The surface our binder covers is mostly beta strand, with a short loop alongside. It belongs to a DUF1830 domain-containing protein from Cyanobacteriota, and the binder is a nanobody. Every structure and binding effect I describe is computed, not measured.

Here is the target: MTQTLDSLSSADSNRVLCSYVNLTNRIQVARISNVPSWYFERVVFPREHLMFEAPVEGTLEIYQHEPPSGIVLWDQFSCDRLQVHESSVVLETA

And here is the starting nanobody: QLQLVESGGGLVQAGGSMRLSCAASRNLPLFRVGWHRQAPGKQRELVAKIQEGQPTSADSVKGRFTISRDNTKNTVYLQMNSLKVEDTAVYYCAAFDIDEPDTYWGQGTQVTVSS

Predicted starting complex, target first:
């Protein structure tokens, strides 16, 4: 029997669609680890837009690698503050 | 070319208070200023920030540390109360200018909390 790191089914969480933009010139790791039995981790390149679903109570931690200091926890956000609607996503239509 | 210089660190007993200051060589970025800390052998971590006028603190220091800024003096402060031994670290001032998207760091000030 195999169990994923995500919640088993969606039954018990209020999931929201989140948007984050790496505004820096550094490579970042975005991580959510404060929600029991739920985990998220993605690399975010400079100026990259990250779209993801997460529990509304999640906290997104932003880590940057800054040699020689090592990895720095640069920022954090509540996921409810990252929530987006379809109309707030700006797409280039040149 | 923005330079940040921290001061106010030193030795303090557990349960005590300390106020850190960070002086900027020119106008502090309005978008974001903050404090990070790094204990020996640990990652540098966010302690508190003011972003777009909104102060927030990391969970590890919530209720104990307060960030503020004085734009007329180009200075950001960190008031640290109820200090614990685990707050021992080098504290770094940081600023982020959204128009030149890079982070500016100070050289750090040592805070040592003795039991």
């Amino acid at each position: 029997m195999t169990q994923t790191l995500d919640s088993l089914s969606s039954a018990d969480s209020n999931r929201v669609l989140c948007s984050y933009v790496n505004l820096t010139n550094r490579i970042q790791v975005a991580r959510i680890s404060n929600v029991p039995s739920w985990y998220f981790e993605r690399v975010v390149f400079p100026r990259e837009h990250l779209m993801f679903e997460a529990p509304v109570e999640g906290t997104l931690e932003i880590y940057q690698h800054e040699p020689p200091s090592g990895i720095v926890l640069w920022d954090q956000f509540s996921c409810d503050r990252l929530q987006v609607h379809e109309s707030s996503v700006v797409l280039e239509t040149a | 070319q923005l330079q940040l210089v921290e001061s106010g660190g030193g030795l303090v007993q557990a349960g005590g208070s300390m106020r850190l200051s960070c002086a900027a060589s020119r106008n502090l970025p309005l978008f974001r200023v903050g404090w990070h800390r790094q204990a020996p052998g640990k990652q540098r971590e966010l302690v508190a920030k003011i972003q777009e006028g909104q102060p927030t603190s990391a969970d590890s220091v919530k209720g104990r540390f307060t960030i503020s800024r004085d734009n007329t003096k180009n200075t950001v402060y960190l008031q640290m109360n109820s200090l614990k031994v685990e707050d021992t670290a080098v504290y770094y001032c940081a600023a982020f200018d959204i128009d030149e998207p890079d982070t500016y760091w100070g050289q750090g000030t040592q805070v040592t909390v003795s039991s």

Numbering runs sequentially along each chain, without an antibody scheme. At the start, the binder's framework residues Arg44 and Leu46 pair backbone to backbone with target Leu73, while CDR3 reaches the loop. Each design makes changes to the best design so far.

We begin with p.Arg32Val/p.Gln51Ala/p.Ala58Thr. Arg32, in CDR1, lies against target Trp74, hydrogen-bonds to its backbone and forms a salt bridge with Asp75. The other two, in CDR2, graze target Asp75 and Gln76. With these changes present, the predicted hold loosens greatly. No reliable pose emerges, but valine cannot supply arginine's charge or side-chain hydrogen bond.

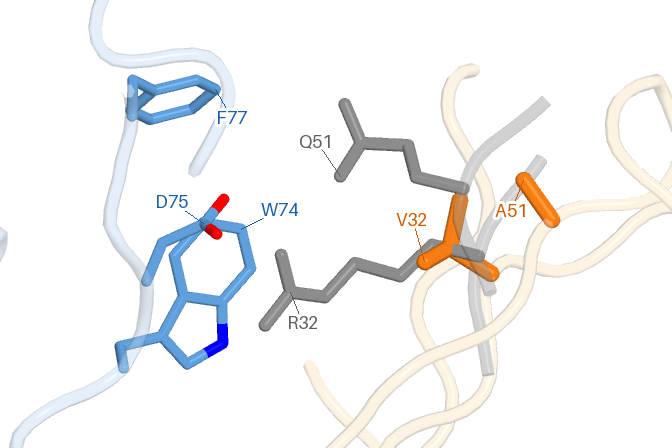
Here p.Arg32Val/p.Gln51Ala is overlaid on the earlier pose, with old side chains gray, new ones orange, and target Trp74, Asp75 and Phe77 blue. These views use one predicted model apiece and draw its polar contacts as dashes; a bond that most other predictions lack is treated as absent in the text.

Next comes p.Ser57Phe/p.Phe96Arg. Ser57, in CDR2, has no steady partner, while Phe96, in CDR3, rests on target Thr24 and Trp74. This variant is predicted to bind far worse. Its placement is uncertain, though I suspect a charge is unwelcome where the ring sat.

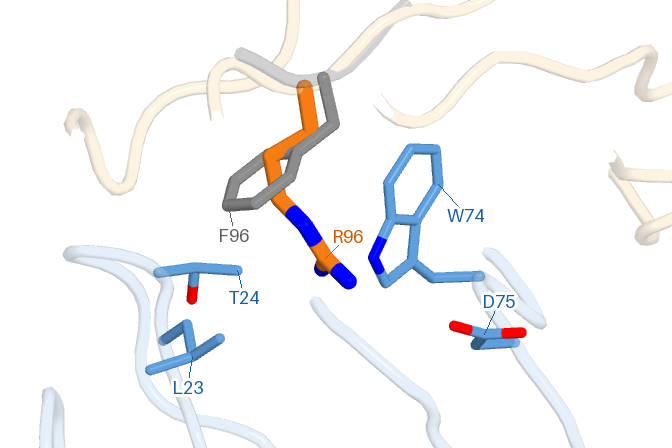
We see p.Phe96Arg beside target Leu23, Thr24, Trp74 and Asp75.

In p.Arg32Ser/p.Phe96Tyr, two residues touching target Trp74 change together. The computed verdict is detrimental. Without a dependable pose, I cannot separate the missing salt bridge from the added ring hydroxyl.

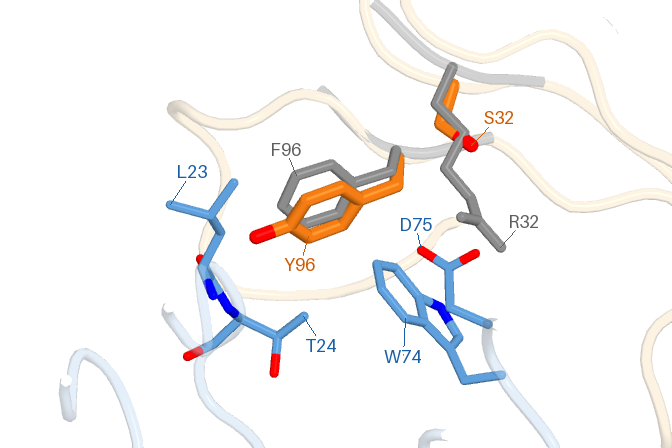
The earlier pose carries p.Arg32Ser/p.Phe96Tyr, near target Leu23, Thr24, Trp74 and Asp75.

The same two neighbours of target Trp74 change in p.Arg32Val/p.Phe96Ser. Were the binder to take this on, we would expect a large loss of binding. The pose is unresolved; both replacements may be too short to cover the tryptophan.

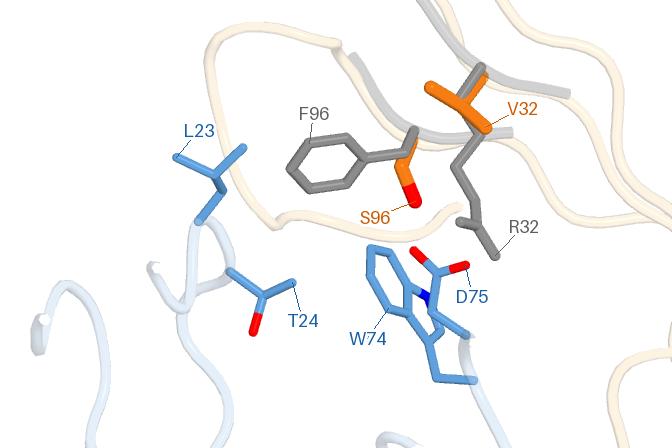
The earlier pose carries p.Arg32Val/p.Phe96Ser, near target Leu23, Thr24, Trp74 and Asp75.

Now consider p.Gln54Arg/p.Thr103Pro. Gln54, in CDR2, makes no lasting contact, and Thr103, in CDR3, only brushes target Trp74. The prediction labels this pair affinity-enhancing, and we carry both forward. Pro103 settles against that tryptophan, binder Pro101 gains contact with target Thr24, and Arg54 finds no steady partner. Proline's nonpolar ring is the likelier contributor, although the pairing leaves that unproven.

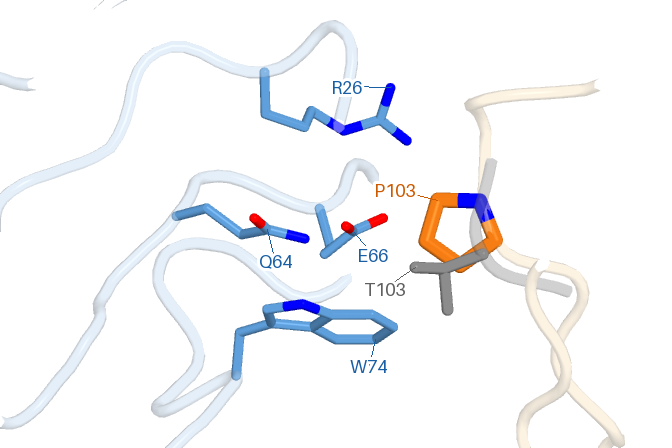
We see p.Thr103Pro among target Arg26, Gln64, Glu66 and Trp74.

With p.Pro101Ser, we replace the CDR3 proline lying against target Thr24 and Asn25. The modelled grip stays about the same, so proline remains. Serine merely skims target Asn25 and Arg26, suggesting that the proline's packing contributes little.

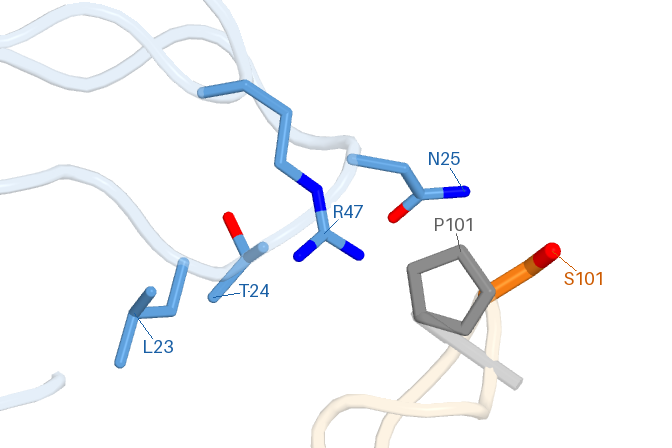
Target Leu23, Thr24, Asn25 and Arg47 accompany p.Pro101Ser.

The change p.Phe96Ile removes a ring that now touches target Leu23, Thr24 and Trp74. This variant is expected to bind worse. Isoleucine keeps the latter two contacts but loses Leu23, so being hydrophobic seems insufficient without a ring's breadth.

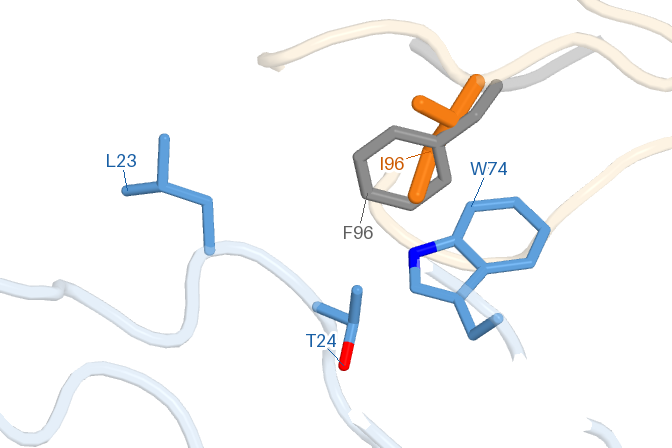
Target Leu23, Thr24 and Trp74 accompany p.Phe96Ile.

Then we have p.Arg32Leu/p.Phe96Tyr/p.Pro101Val, altering the bridge to target Asp75, that same ring, and the proline on the target's loop. The computed verdict is strongly detrimental. No trustworthy pose explains it, though leucine's inability to pair with aspartate may contribute.

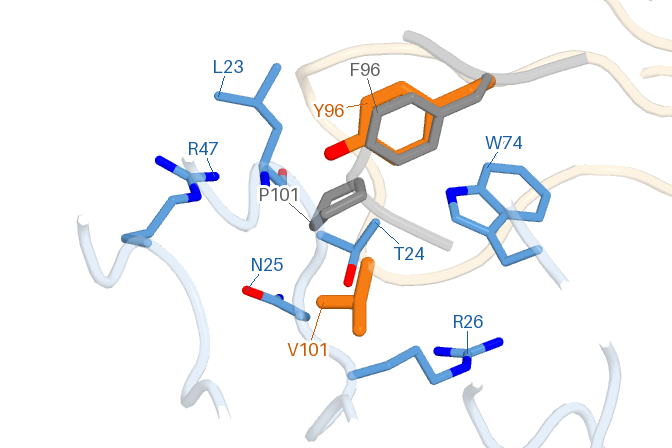
Overlaid on the earlier pose, p.Phe96Tyr/p.Pro101Val appears with target Leu23 through Arg26, Arg47 and Trp74.

What about p.Phe96Trp, enlarging the ring on target Leu23, Thr24 and Trp74? The predicted result is improved binding, and this becomes the best design so far. Tryptophan keeps those partners, plausibly covering them more fully. Elsewhere, binder Asp59 gains a backbone hydrogen bond to target Gln76, while binder His36 loses its bond to target Trp74, and packing on target Tyr63 and Thr24 by binder Gln43 and Pro101 lapses.

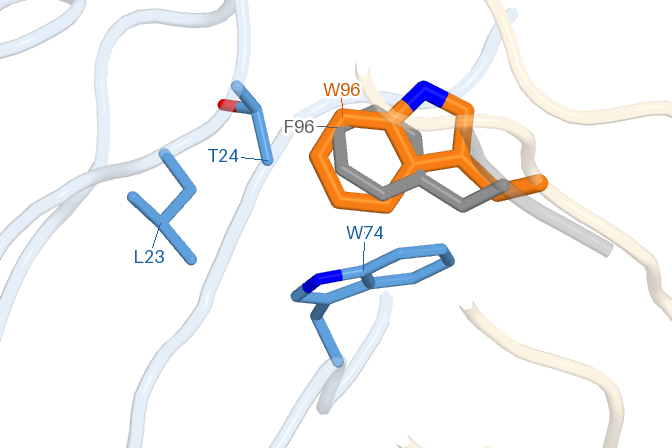
We see p.Phe96Trp beside target Leu23, Thr24 and Trp74.

In p.Pro101Asn, the departing proline now only grazes target Asn25 and Arg26. The calculation marks this affinity-neutral, and we set it aside. Asparagine hydrogen-bonds to target Asn25, and other contacts appear elsewhere, yet they bring no evident gain.

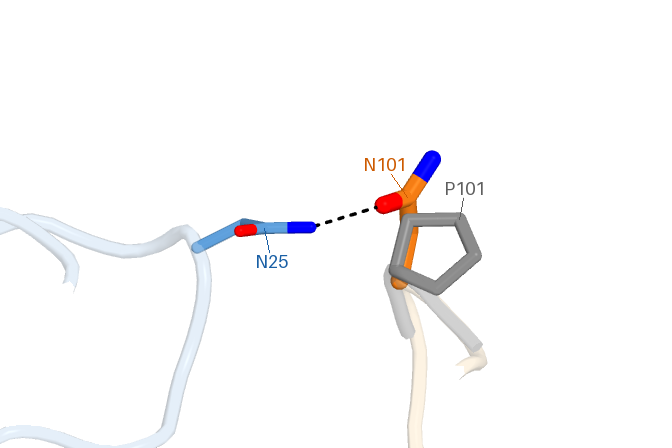
Target Asn25 accompanies p.Pro101Asn.

The pair p.Thr56Trp/p.Pro101Asn replaces that proline along with a CDR2 threonine that just reaches target Arg81. Provided both changes are present, the hold is predicted to loosen. Asn101 again bonds to target Asn25. Trp56 leans on target Gln76, which loses its bond with binder Asp59. Since asparagine alone looks neutral, the bulky tryptophan probably interferes.

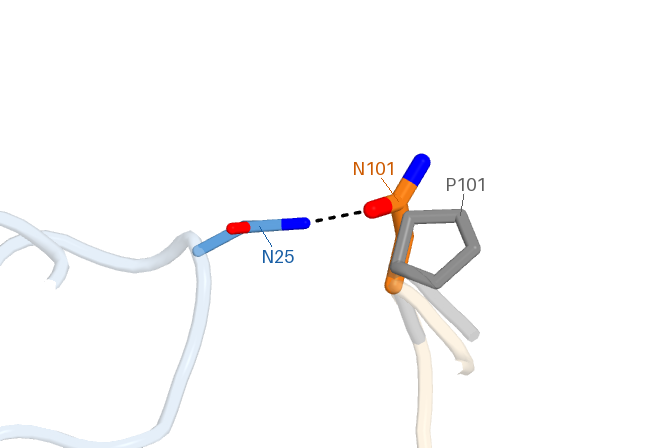
From this pair, p.Pro101Asn appears beside target Asn25.

Take p.Arg54Gln/p.Ile98Pro/p.Pro101Asn. Binder Arg54 sits near the similarly charged target Arg81, Ile98 in CDR3 touches target Leu23, and Pro101 skims the target's loop. This variant binds better in the model, and all three changes go forward. Gln54 has no steady partner, Pro98 makes a backbone hydrogen bond to target Arg47, and Asn101 does likewise with target Asn25 and Arg26. Reduced repulsion and a better seated CDR3 could both contribute.

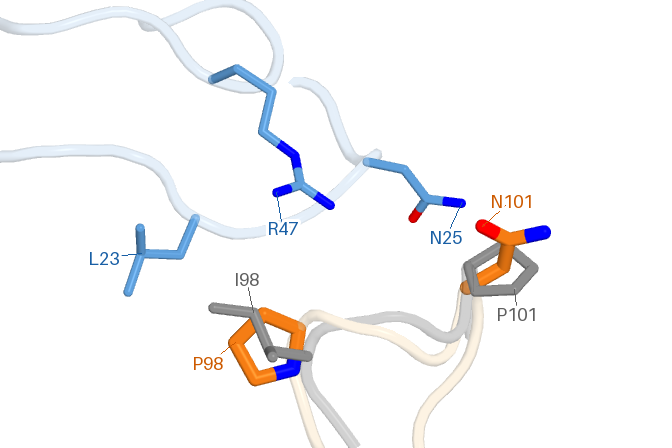
We see p.Ile98Pro/p.Pro101Asn with target Leu23, Asn25 and Arg47.

With p.Trp96Phe, we shrink the ring covering target Leu23, Thr24 and Trp74. The computed verdict is detrimental. Phenylalanine touches the same residues, but binder Asp59 lets go of target Thr59 and Gln76. Again, the larger ring appears to seat the interface better.

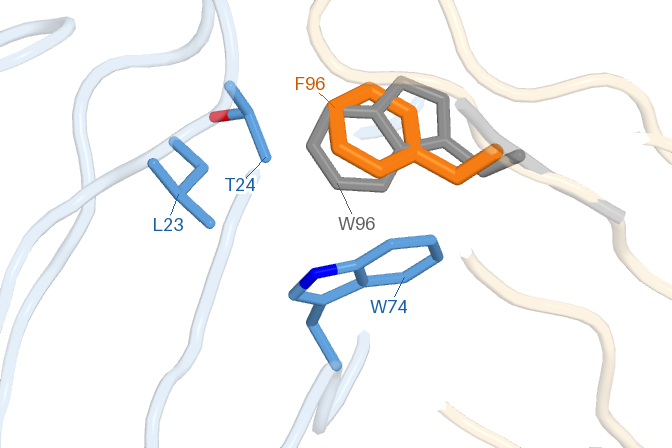
Target Leu23, Thr24 and Trp74 accompany p.Trp96Phe.

The design p.Arg32Thr/p.Thr56Asp/p.Asn101Pro changes the arginine on target Trp74 and Asp75, the threonine near target Arg81, and the asparagine bonded to the target's loop. Adopting it would bring a large predicted loss of binding. The binder shifts, putting Thr32 on target Val43 and Phe45, and Pro101 on target His65 and Pro67, with Asp56 unpartnered. Losing the arginine may help unmoor it.

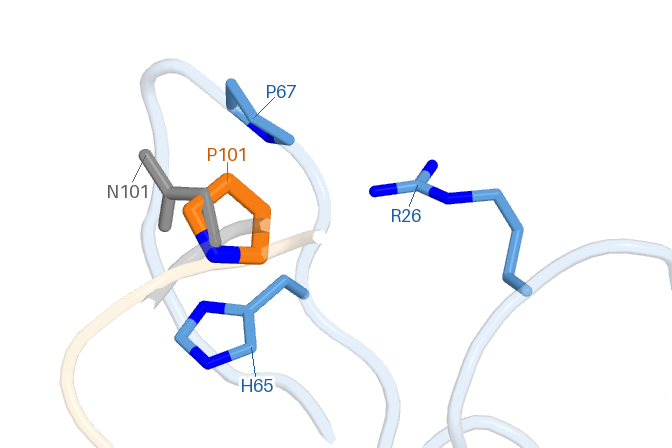
With the old binder laid onto the new pose, p.Asn101Pro appears near target Arg26, His65 and Pro67.

Next, p.Trp96Asp puts a small acid where the ring meets target Leu23, Thr24 and Trp74. The prediction reads sharply affinity-reducing. Aspartate still touches target Trp74 and forms a salt bridge with Arg26, but abandons Leu23 and Thr24. New polar contacts, here and elsewhere in CDR3, apparently cannot replace broad aromatic packing.

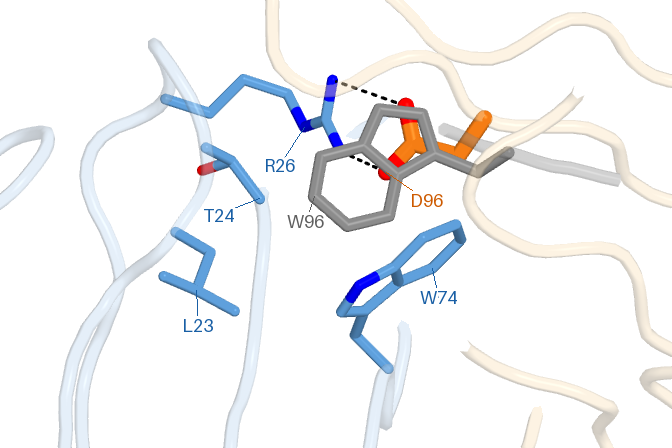
We see p.Trp96Asp with target Leu23, Thr24, Arg26 and Trp74.

In p.Arg32Ile/p.Asn101Pro/p.Asp102Pro, the outgoing residues respectively bridge to target Asp75, bond to target Asn25 and Arg26, and bridge to target Arg26. With these changes, the modelled hold weakens greatly. I have no reliable pose, but the replacements lack both charges, and proline has no backbone hydrogen to donate.

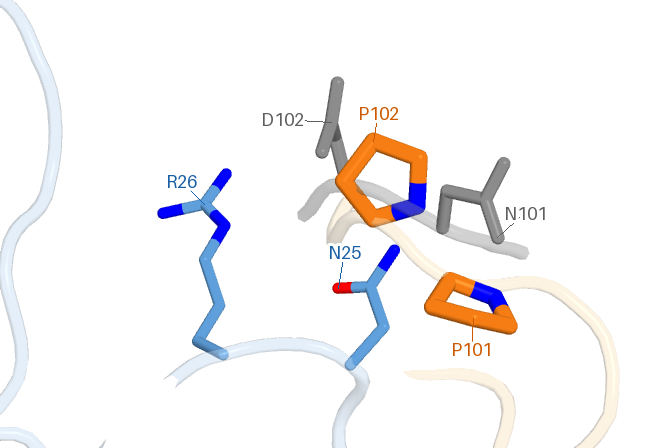
Target Asn25 and Arg26 accompany p.Asn101Pro/p.Asp102Pro.

Turning to CDR1, p.Phe31Ser/p.Arg32Gly replaces the ring on target Leu23 and the arginine on target Trp74 and Asp75. This variant is predicted to bind far worse. It cannot be placed confidently, perhaps because CDR1 has so little left to offer those residues.

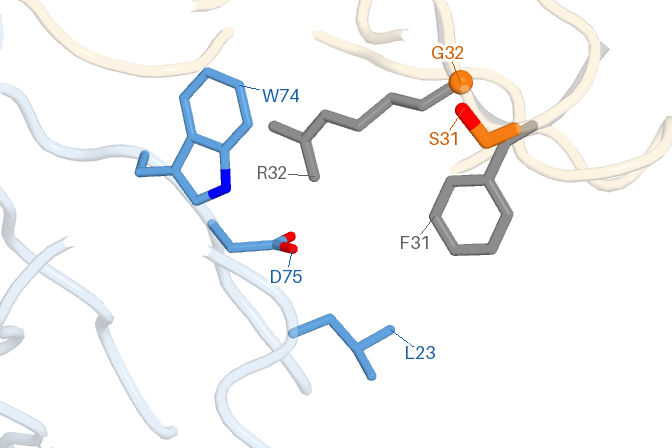
The earlier pose carries p.Phe31Ser/p.Arg32Gly, near target Leu23, Trp74 and Asp75.

With p.Arg32Val/p.Asn101Pro/p.Pro103Ala, we change that arginine, the asparagine on the target's loop, and the proline against target Glu66 and Trp74. The computed verdict is severely detrimental. The pose is uncertain, though thinner coverage of the tryptophan is a plausible factor.

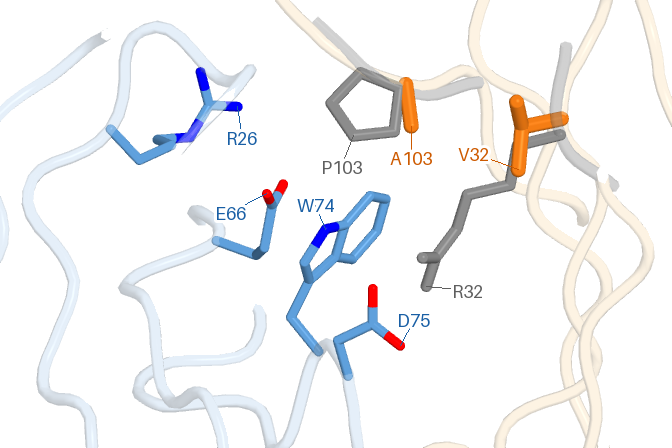
The earlier pose carries p.Arg32Val/p.Pro103Ala, near target Arg26, Glu66, Trp74 and Asp75.

The change p.Pro103Lys replaces only the proline on target Glu66 and Trp74. Were the binder to accept it, we would expect much weaker binding. Lysine touches both and forms a salt bridge with Glu66, but also approaches the positive target Arg26. Repulsion, or the loss of proline's rigidity, may outweigh the bridge.

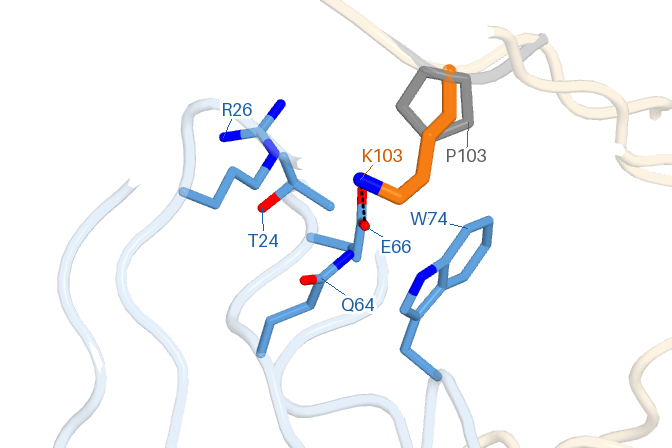
We see p.Pro103Lys among target Thr24, Arg26, Gln64, Glu66 and Trp74.

The best design overall therefore carries p.Phe96Trp/p.Ile98Pro/p.Pro101Asn/p.Thr103Pro. It is predicted to bind far better than the start, with moderate confidence in its modelled interface.

Its sequence is: QLQLVESGGGLVQAGGSMRLSCAASRNLPLFRVGWHRQAPGKQRELVAKIQEGQPTSADSVKGRFTISRDNTKNTVYLQMNSLKVEDTAVYYCAAWDPDENDPYWGQGTQVTVSS

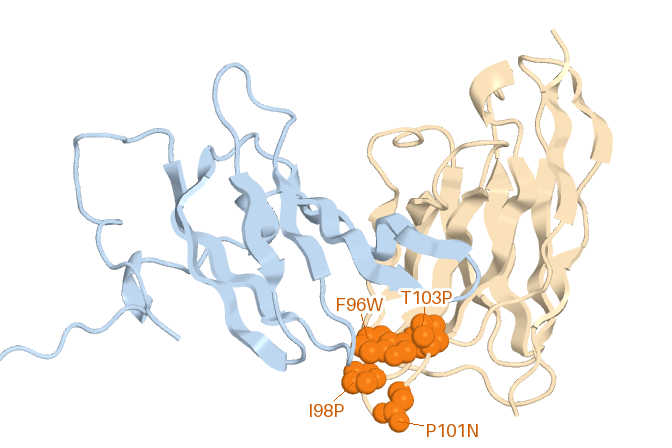
The whole complex has the target pale blue, the binder pale orange, and side chains differing from the start as orange spheres.

So what does this target want? The predictions favor surrounding its Trp74, with a broad aromatic at binder position 96, preferably tryptophan, and proline at 103. They favor keeping binder Arg32 opposite target Asp75: every design replacing it fares worse, although it never changes alone. The framework's backbone pairing with target Leu73 and binder Lys49's bridge to target Asp75 remain in the best design, but go untested.

Binder position 101 tolerates proline, serine or asparagine, and Pro98 is favored as part of a set with Gln54 and Asn101. The predictions argue against smaller or charged side chains at 96, lysine at 103, and probably bulk at 56. On this surface, they favor keeping rings packed against the target's tryptophan over trading them for a new salt bridge.